Client: The target is a two-component system sensor histidine kinase/response protein from Paenibacillus, possibly just one domain of it.

Target sequence: MPSSIAVSLILSILSAHGPGFYQEPQGAKAPDEGNSLFHQAALFIKDNLPEPLSLERVAGHLHITTRHLTRLFRTYGHQSFVHYVQEQRVQMAKHLLLHSDREIKEIAALSGFESVHYFTRVFTSKLGVTPARFRRSQFSEGRSDSEL

Starting design, a 77-residue minibinder: QEFTKEEWEKIDDIEIDIYELMPKALAEEEPSDKEFKKELKKLVKKNSDEKIYEYFKEHQDEYFSLFRLQLRRKRSQ

Predicted complex (target, then binder):
């Protein structure tokens, strides 16, 4: 079997092309313009969560109208722009509550809420518990069970 | 979920109006919850029915939180 010569030649070819030599995935579907714009909007929102995020600012970044932006979120996000932004902020806050020792006020600011008052109201509306109780229940459930 | 396509379009138009029109209708001072709710009620009832108003009432904290932040940016610039 002349495999050793053929294997050496194949390895030489692979080595000459470097680690970037590979086949493209098959069946990948190119996104349409609307879907692409929605993902660009979602990325911009994710990258700017701590800052004011208005319809005007996001639409301006994408060079589209505010009406077009609301249509993108209705069509591809299945919810309003405002609901999407505030949901992303609540998810960031959940992460910070579980994985840091930061004060509630600081978590509100890092998540993009101007005040602890409205942060607490929005968070509680979406999750059914206050931010402080949410954090406490994660630690207290573990400790309470072991102490009883 | 219980809204028709036309009702969702009204909701989306009202969302635009909250951020583009209501700042001009409110005092230059930072609005209170009561002032925002009053103006939101006027805006929604002028343009839609009670079912759509109940939607905005349910979500008013989300809208107001974002509204206050945006309003401070515009007036500081």
């Amino acid at each position: 079997m002349p495999s050793s010569i053929a294997v050496s030649l194949i390895l030489s070819i692979l080595s000459a092309h470097g680690p970037g030599f590979y086949q493209e995935p098959q069946g990948a579907k190119a996104p349409d313009e609307g879907n692409s714009l929605f993902h660009q909007a979602a990325l911009f929102i994710k990258d700017n969560l701590p800052e004011p995020l208005s319809l005007e600012r996001v639409a301006g970044h994408l060079h589209i109208t505010t009406r077009h932006l609301t249509r993108l979120f209705r069509t591809y996000g299945h919810q309003s722009f405002v609901h999407y932004v505030q949901e992303q902020r609540v998810q960031m806050a959940k992460h910070l509550l579980l994985h840091s020792d930061r004060e509630i006020k600081e978590i509100a600011a890092l998540s993009g809420f101007e005040s602890v008052h409205y942060f607490t109201r929005v968070f509680t509306s979406k999750l059914g518990v206050t931010p402080a109780r949410f954090r406490r229940s994660q630690f207290s459930e573990g400790r309470s069970d072991s102490e009883l | 979920q219980e809204f028709t396509k036309e009702e969702w379009e009204k909701i989306d138009d009202i969302e635009i109006d909250i951020y583009e029109l209501m700042p001009k209708a409110l005092a230059e001072e930072e609005p209170s919850d009561k002032e925002f709710k009053k103006e939101l009620k006027k805006l929604v009832k002028k343009n839609s029915d009670e079912k759509i108003y109940e939607y905005f009432k349910e979500h008013q904290d989300e809208y107001f939180s974002l509204f206050r932040l945006q309003l401070r940016r515009k007036r500081s610039q």

Where do they meet?

Consultant: On a mostly helical face of the target. Binder helix 1 lies by target R67, R74 and V82, while helix 3 reaches from H83 and Y118 to the loops holding P52 and E114. All structures and outcomes here are computed, and none is a laboratory measurement.

Client: The first mutant combines K5E in helix 1 with L66E in helix 3. K5 has no lasting target contact, and L66 rests against target V82.

Consultant: Computed binding goes up sharply, and this becomes the current lead. E5 forms a salt bridge with target R74. E66 forms one with R89 and hydrogen-bonds to Q86 and the L53 backbone. Both acids plausibly suit these basic patches, though their shares of the gain can't be separated.

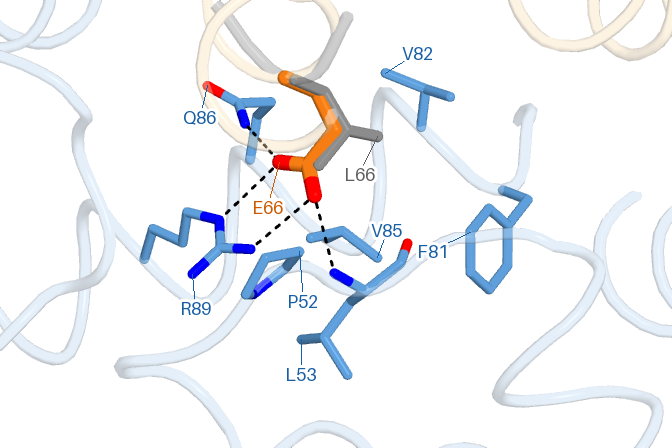
L66E near target L53, Q86 and R89, with the old side chain gray, the new one orange and target residues blue. The close-ups each come from a single predicted structure, whose polar contacts are dashed; the text counts only contacts that most of the models share.

Client: What about H59M with E66V, both in helix 3? H59 lies against target H83, and E66 holds L53, Q86 and R89.

Consultant: The mutant is predicted to bind much worse. M59 touches target V82, H83 and Q86, but V66 only grazes P52 and L53. I suspect the loss of glutamate's polar network, although two replacements are involved.

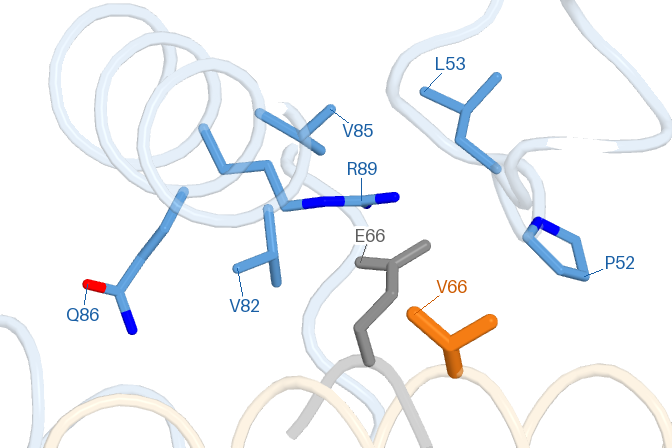
E66V beside target P52, L53, Q86 and R89.

Client: And Y63K? This helix 3 tyrosine hydrogen-bonds to target S80 and leans on V82.

Consultant: It ranks far lower. No reliable pose emerges, so the lysine's contacts are unknown. A flexible, charged chain is probably a poor substitute for a ring covering valine.

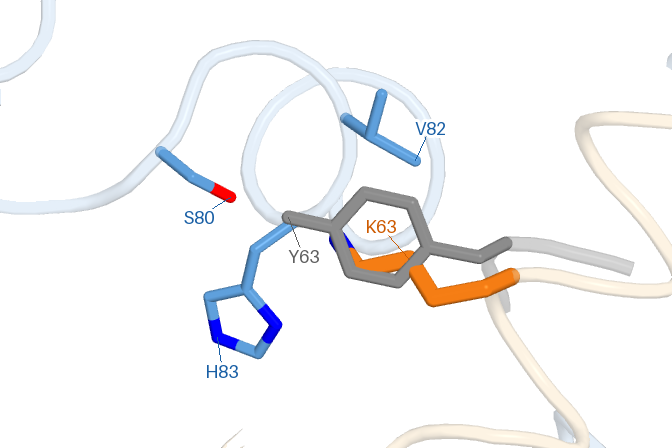
Y63K laid onto the earlier design's pose, near target S80, V82 and H83.

Client: Further along helix 3, L69 nestles against target P52 and E114. What does L69D do?

Consultant: The modelled interface deteriorates badly. D69 touches the same residues, but it brings a negative charge beside E114 and offers proline little nonpolar surface, which may explain the drop.

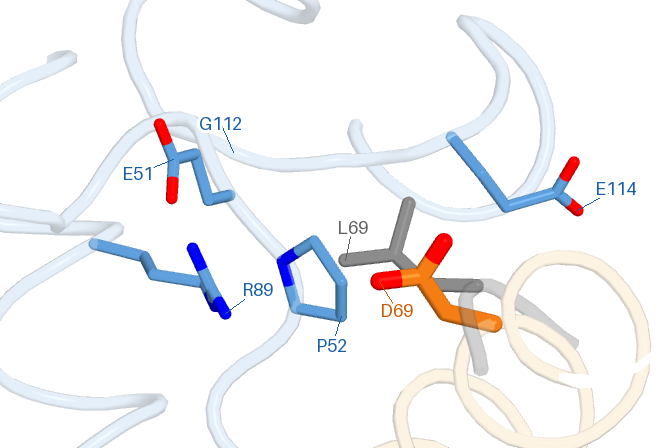
L69D among target E51, P52 and E114.

Client: Take E15K with E66K. E15, in helix 1, hydrogen-bonds to target S80 and the backbone of F81 and V82; E66 pairs with R89.

Consultant: This is expected to be a far weaker binder, with no trustworthy pose. Lysine can't accept hydrogen bonds from backbone amides, and at 66 it would face an arginine. Either reversal could be responsible.

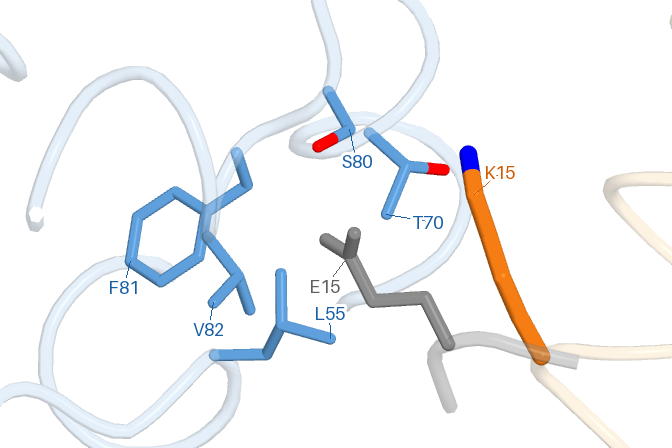
E15K laid onto the earlier design's pose, near target S80, F81 and V82.

Client: How about E9K in helix 1, where the glutamate just brushes target R74?

Consultant: Computed binding stays about level, so the current lead stands. K9 is equally peripheral to R74, which is presumably why the reversed charge is tolerated.

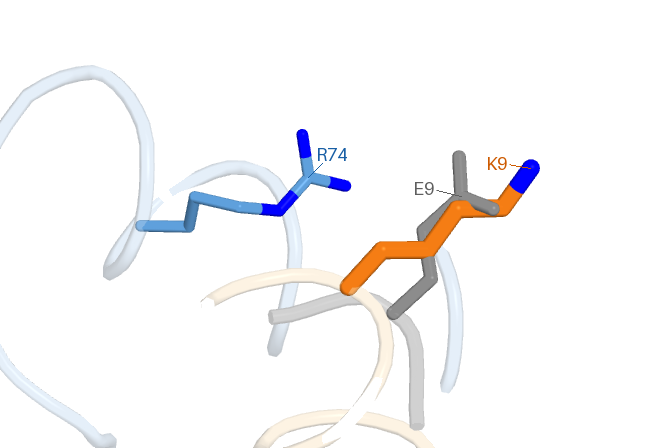
E9K near target R74.

Client: Suppose helix 3 gets D61E and L69S. D61 makes a salt bridge with target R121, and L69 sits against P52 and E114.

Consultant: That mutant ranks lower. E61 keeps the bridge, whereas S69 hardly reaches either neighbor, and binder R68 loses its bridge to target E114. The small serine is the likelier cause, but it isn't isolated here.

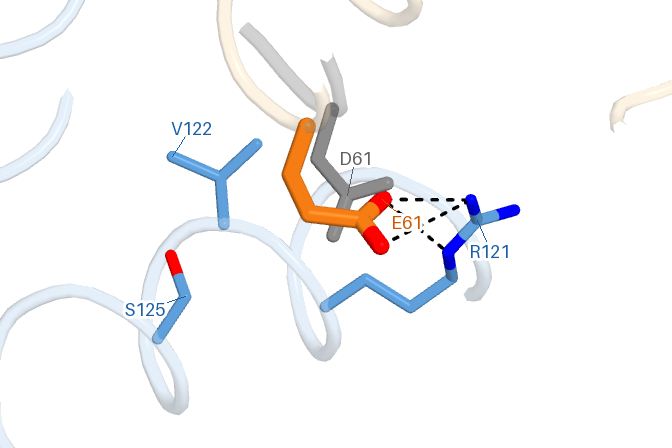
D61E beside target R121, V122 and S125.

Client: What happens with Y55H? The tyrosine, in helix 3, hydrogen-bonds to target S80.

Consultant: Computed binding goes down. H55 scarcely touches S80, so the shorter side chain seems unable to span the gap that tyrosine's hydroxyl does.

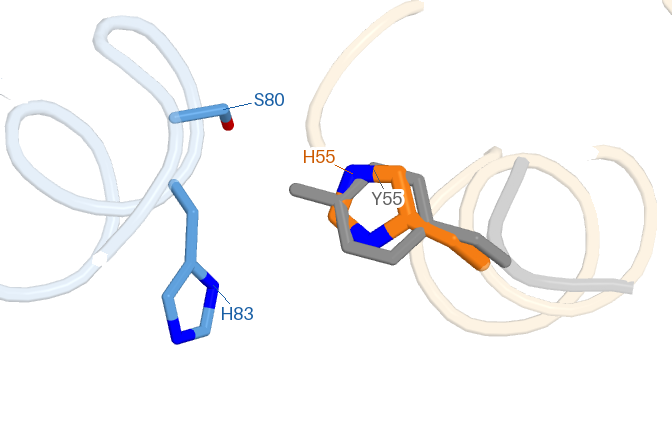
Y55H near target S80 and H83.

Client: And E62D in helix 3? E62 hydrogen-bonds to target H83, lies against Q86 and forms a salt bridge with K126.

Consultant: It is predicted to bind worse. D62 hydrogen-bonds to target H83, Q86 and Y118, but the K126 bridge goes, as do binder E15's bonds to S80 and F81. The charge is the same, so glutamate's extra reach probably matters.

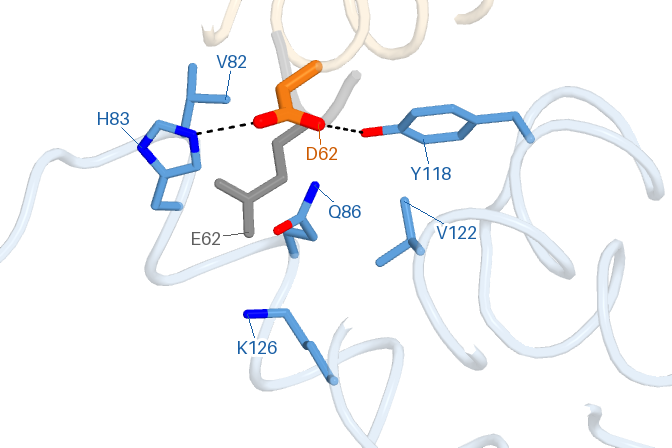
E62D among target H83, Q86, Y118 and K126.

Client: In helix 1, D13 forms a salt bridge with target R67. How does D13F fare?

Consultant: The modelled interface deteriorates severely. F13 finds no stable partner on the target. An acid facing an arginine has become a bulky, nonpolar ring, apparently with nothing to settle against.

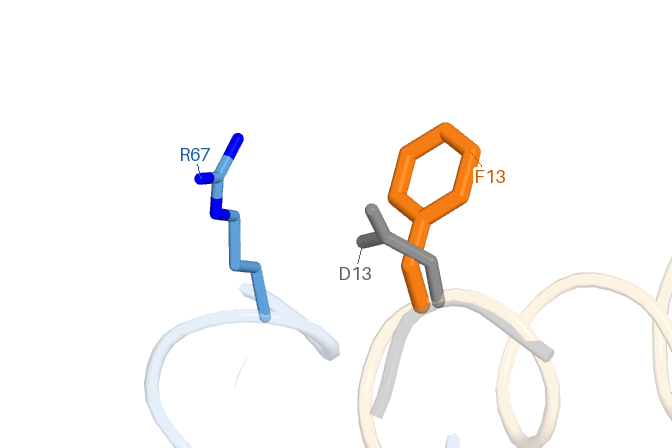
D13F near target R67.

Client: What about L69V, again replacing the leucine by target P52 and E114?

Consultant: Expect a weaker binder, according to the prediction. V69 still touches both and adds target F113, while binder W8, E15 and I16 each lose a contact. Being nonpolar seems insufficient; the shorter, branched valine may seat the binder differently.

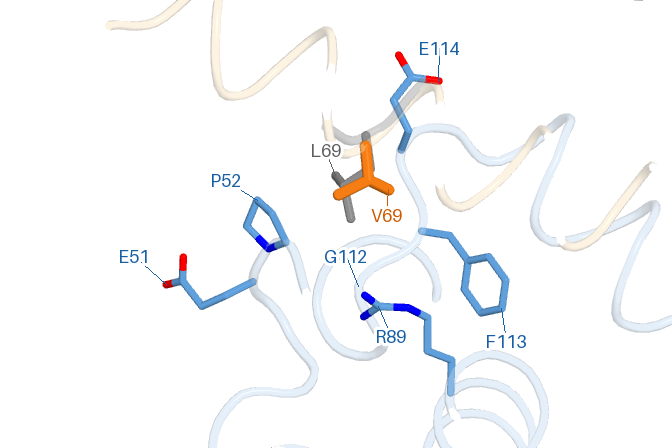
L69V beside target P52, F113 and E114.

Client: And D13E, at the aspartate paired with target R67?

Consultant: It ranks about the same and isn't adopted. E13 makes only glancing contact with R67, so that exact salt bridge looks dispensable. Set beside phenylalanine, this suggests that an acidic or polar side chain nearby is enough.

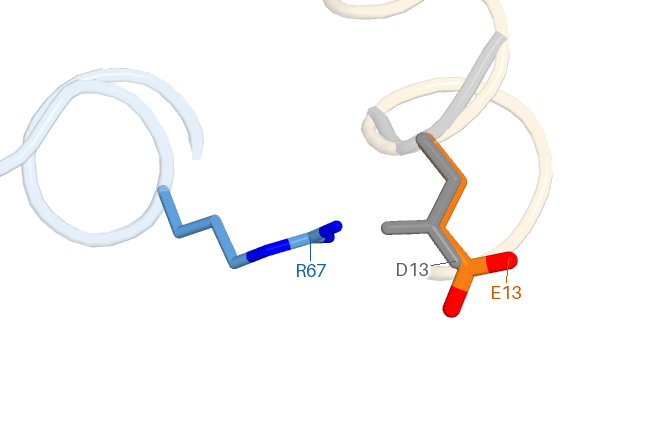
D13E near target R67.

Client: Q70, in helix 3, rests on target S54. What does Q70M give?

Consultant: The modelled interface improves, making this the current lead. M70 lies against target P52, binder Y19 gains S54 and L55, and binder L69 gains E51. Nonpolar methionine probably suits the proline ring, enough to offset the hydrogen bonds to S80 that binder E15 and Y63 give up.

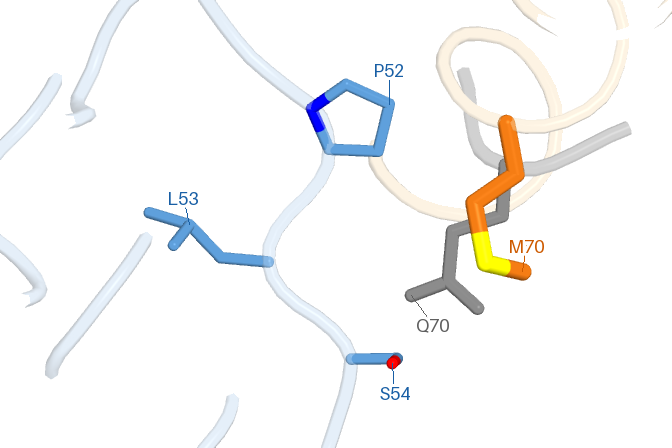
Q70M beside target P52, L53 and S54.

Client: How does Y55H behave in this lead? Y55 still hydrogen-bonds to target S80.

Consultant: Computed binding goes down steeply. Again H55 all but misses S80. The penalty may be larger now because the binder's other hydrogen bonds to that serine are gone.

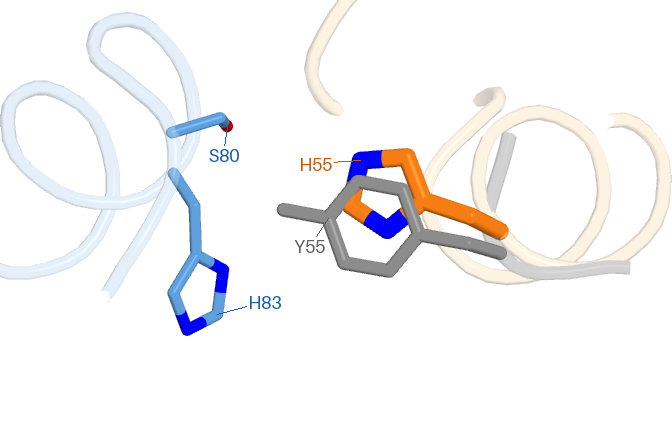
Y55H by target S80 and H83.

Client: Consider E9D with L69Q. E9 skims target R74, and L69 now fits against E51, P52 and G112.

Consultant: The pair is predicted to bind far worse. D9 gains a salt bridge with R74, and Q69 hydrogen-bonds to the backbone of target P50 and G112, so new polar bonds don't guarantee a gain. Given the earlier results at both positions, I suspect the loss of leucine.

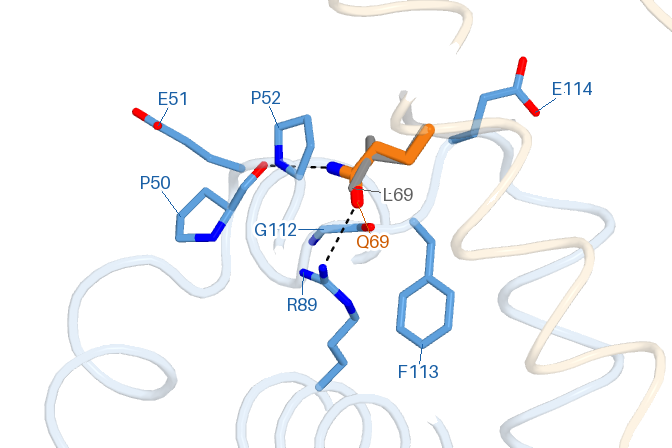
L69Q among target P50, P52 and G112.

Client: What of E62Y with E66Y? E62 bonds to target H83 and K126, and E66 to Q86 and R89.

Consultant: This mutant ranks much lower. Y62 hydrogen-bonds to target E87, and Y66 bonds to the L53 backbone while covering V82, V85 and Q86. Both salt bridges vanish, however, and the added packing apparently can't compensate. The cost can't be split between the two.

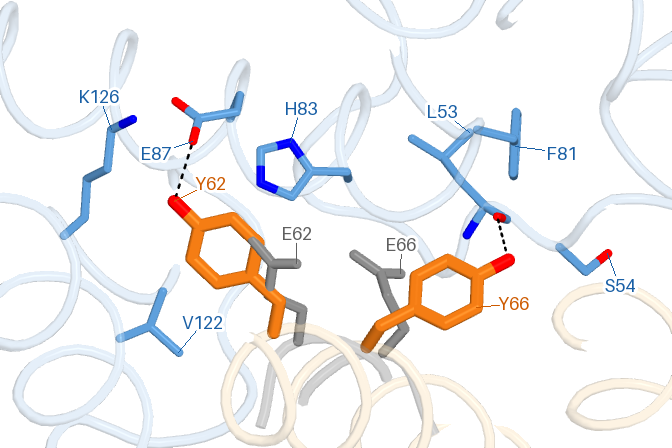
E62Y and E66Y near target L53, H83, E87 and K126.

Client: And H59M alone, replacing the histidine against target H83?

Consultant: It is expected to be a stronger binder and becomes the current lead. M59 also lies on H83, so its own contacts don't explain the gain. Flexible methionine may let helix 3 settle, since binder E62 now reaches target V122 and binder S65 reaches Y118. This also points to E66V as the trouble in the earlier pair, though the lead was different then.

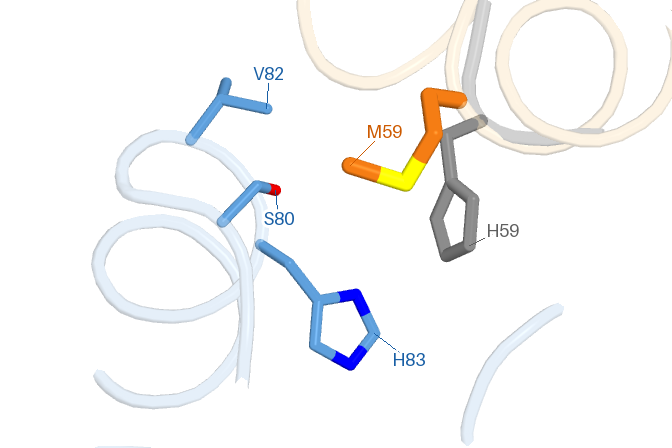
H59M beside target S80, V82 and H83.

Client: What does L69Q do alone? The leucine still touches target E51, P52 and G112.

Consultant: Computed binding goes down a long way. Q69 hydrogen-bonds to the P50 backbone and stays against P52, but loses E51 and G112. As with aspartate, serine and valine, the likely lesson is that this spot needs both leucine's shape and its nonpolar character.

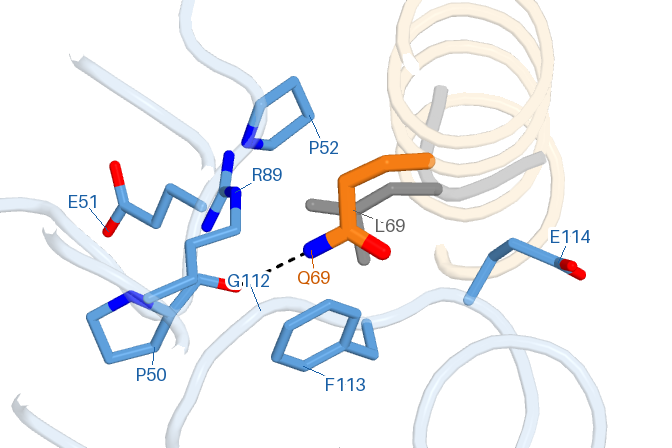
L69Q near target P50, E51, P52 and G112.

Client: Which design is best overall?

Consultant: The one carrying K5E, L66E, Q70M and H59M. It is predicted to bind far better than the start, and its modelled interface is confident.

Final sequence: QEFTEEEWEKIDDIEIDIYELMPKALAEEEPSDKEFKKELKKLVKKNSDEKIYEYFKEMQDEYFSEFRLMLRRKRSQ

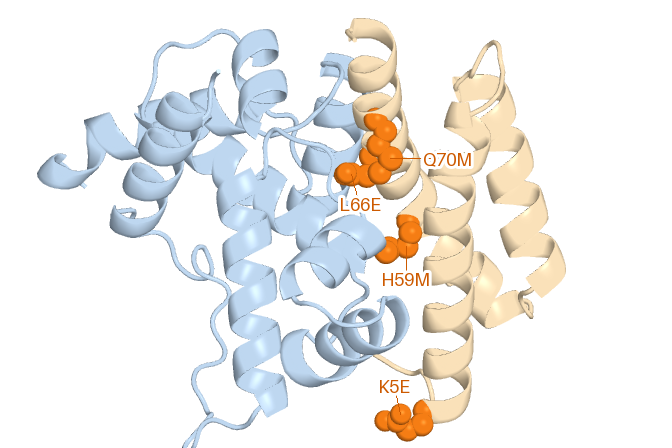
The final complex, with the target pale blue, the binder pale orange and side chains that differ from the start as orange spheres.

Client: So what does this target want from a binder?

Consultant: The predictions favor acids facing its basic residues. In helix 3, that means glutamate at binder 62, long enough to reach target K126, and at 66, where it meets R89, Q86 and the L53 backbone. In helix 1, binder E5 and D12 face target R74, either acid serves at 13 near R67, and E15 bonds to the backbone of F81 and V82. The evidence for 5, 15 and 66 comes only from paired replacements, and 12 is never varied.

They also favor nonpolar packing: binder L69 and M70 around target P52, M59 on H83, and Y63 on V82. Tyrosine is preferred to histidine at binder 55, near target S80, although it shows no steady contact in the final model. Position 9 tolerates a charge reversal.

The changes they disfavor are polar or smaller residues at binder 69, lysine at 63, phenylalanine at 13, a shorter acid at 62, and giving up the glutamates at 15, 62 and 66, even in exchange for more packing.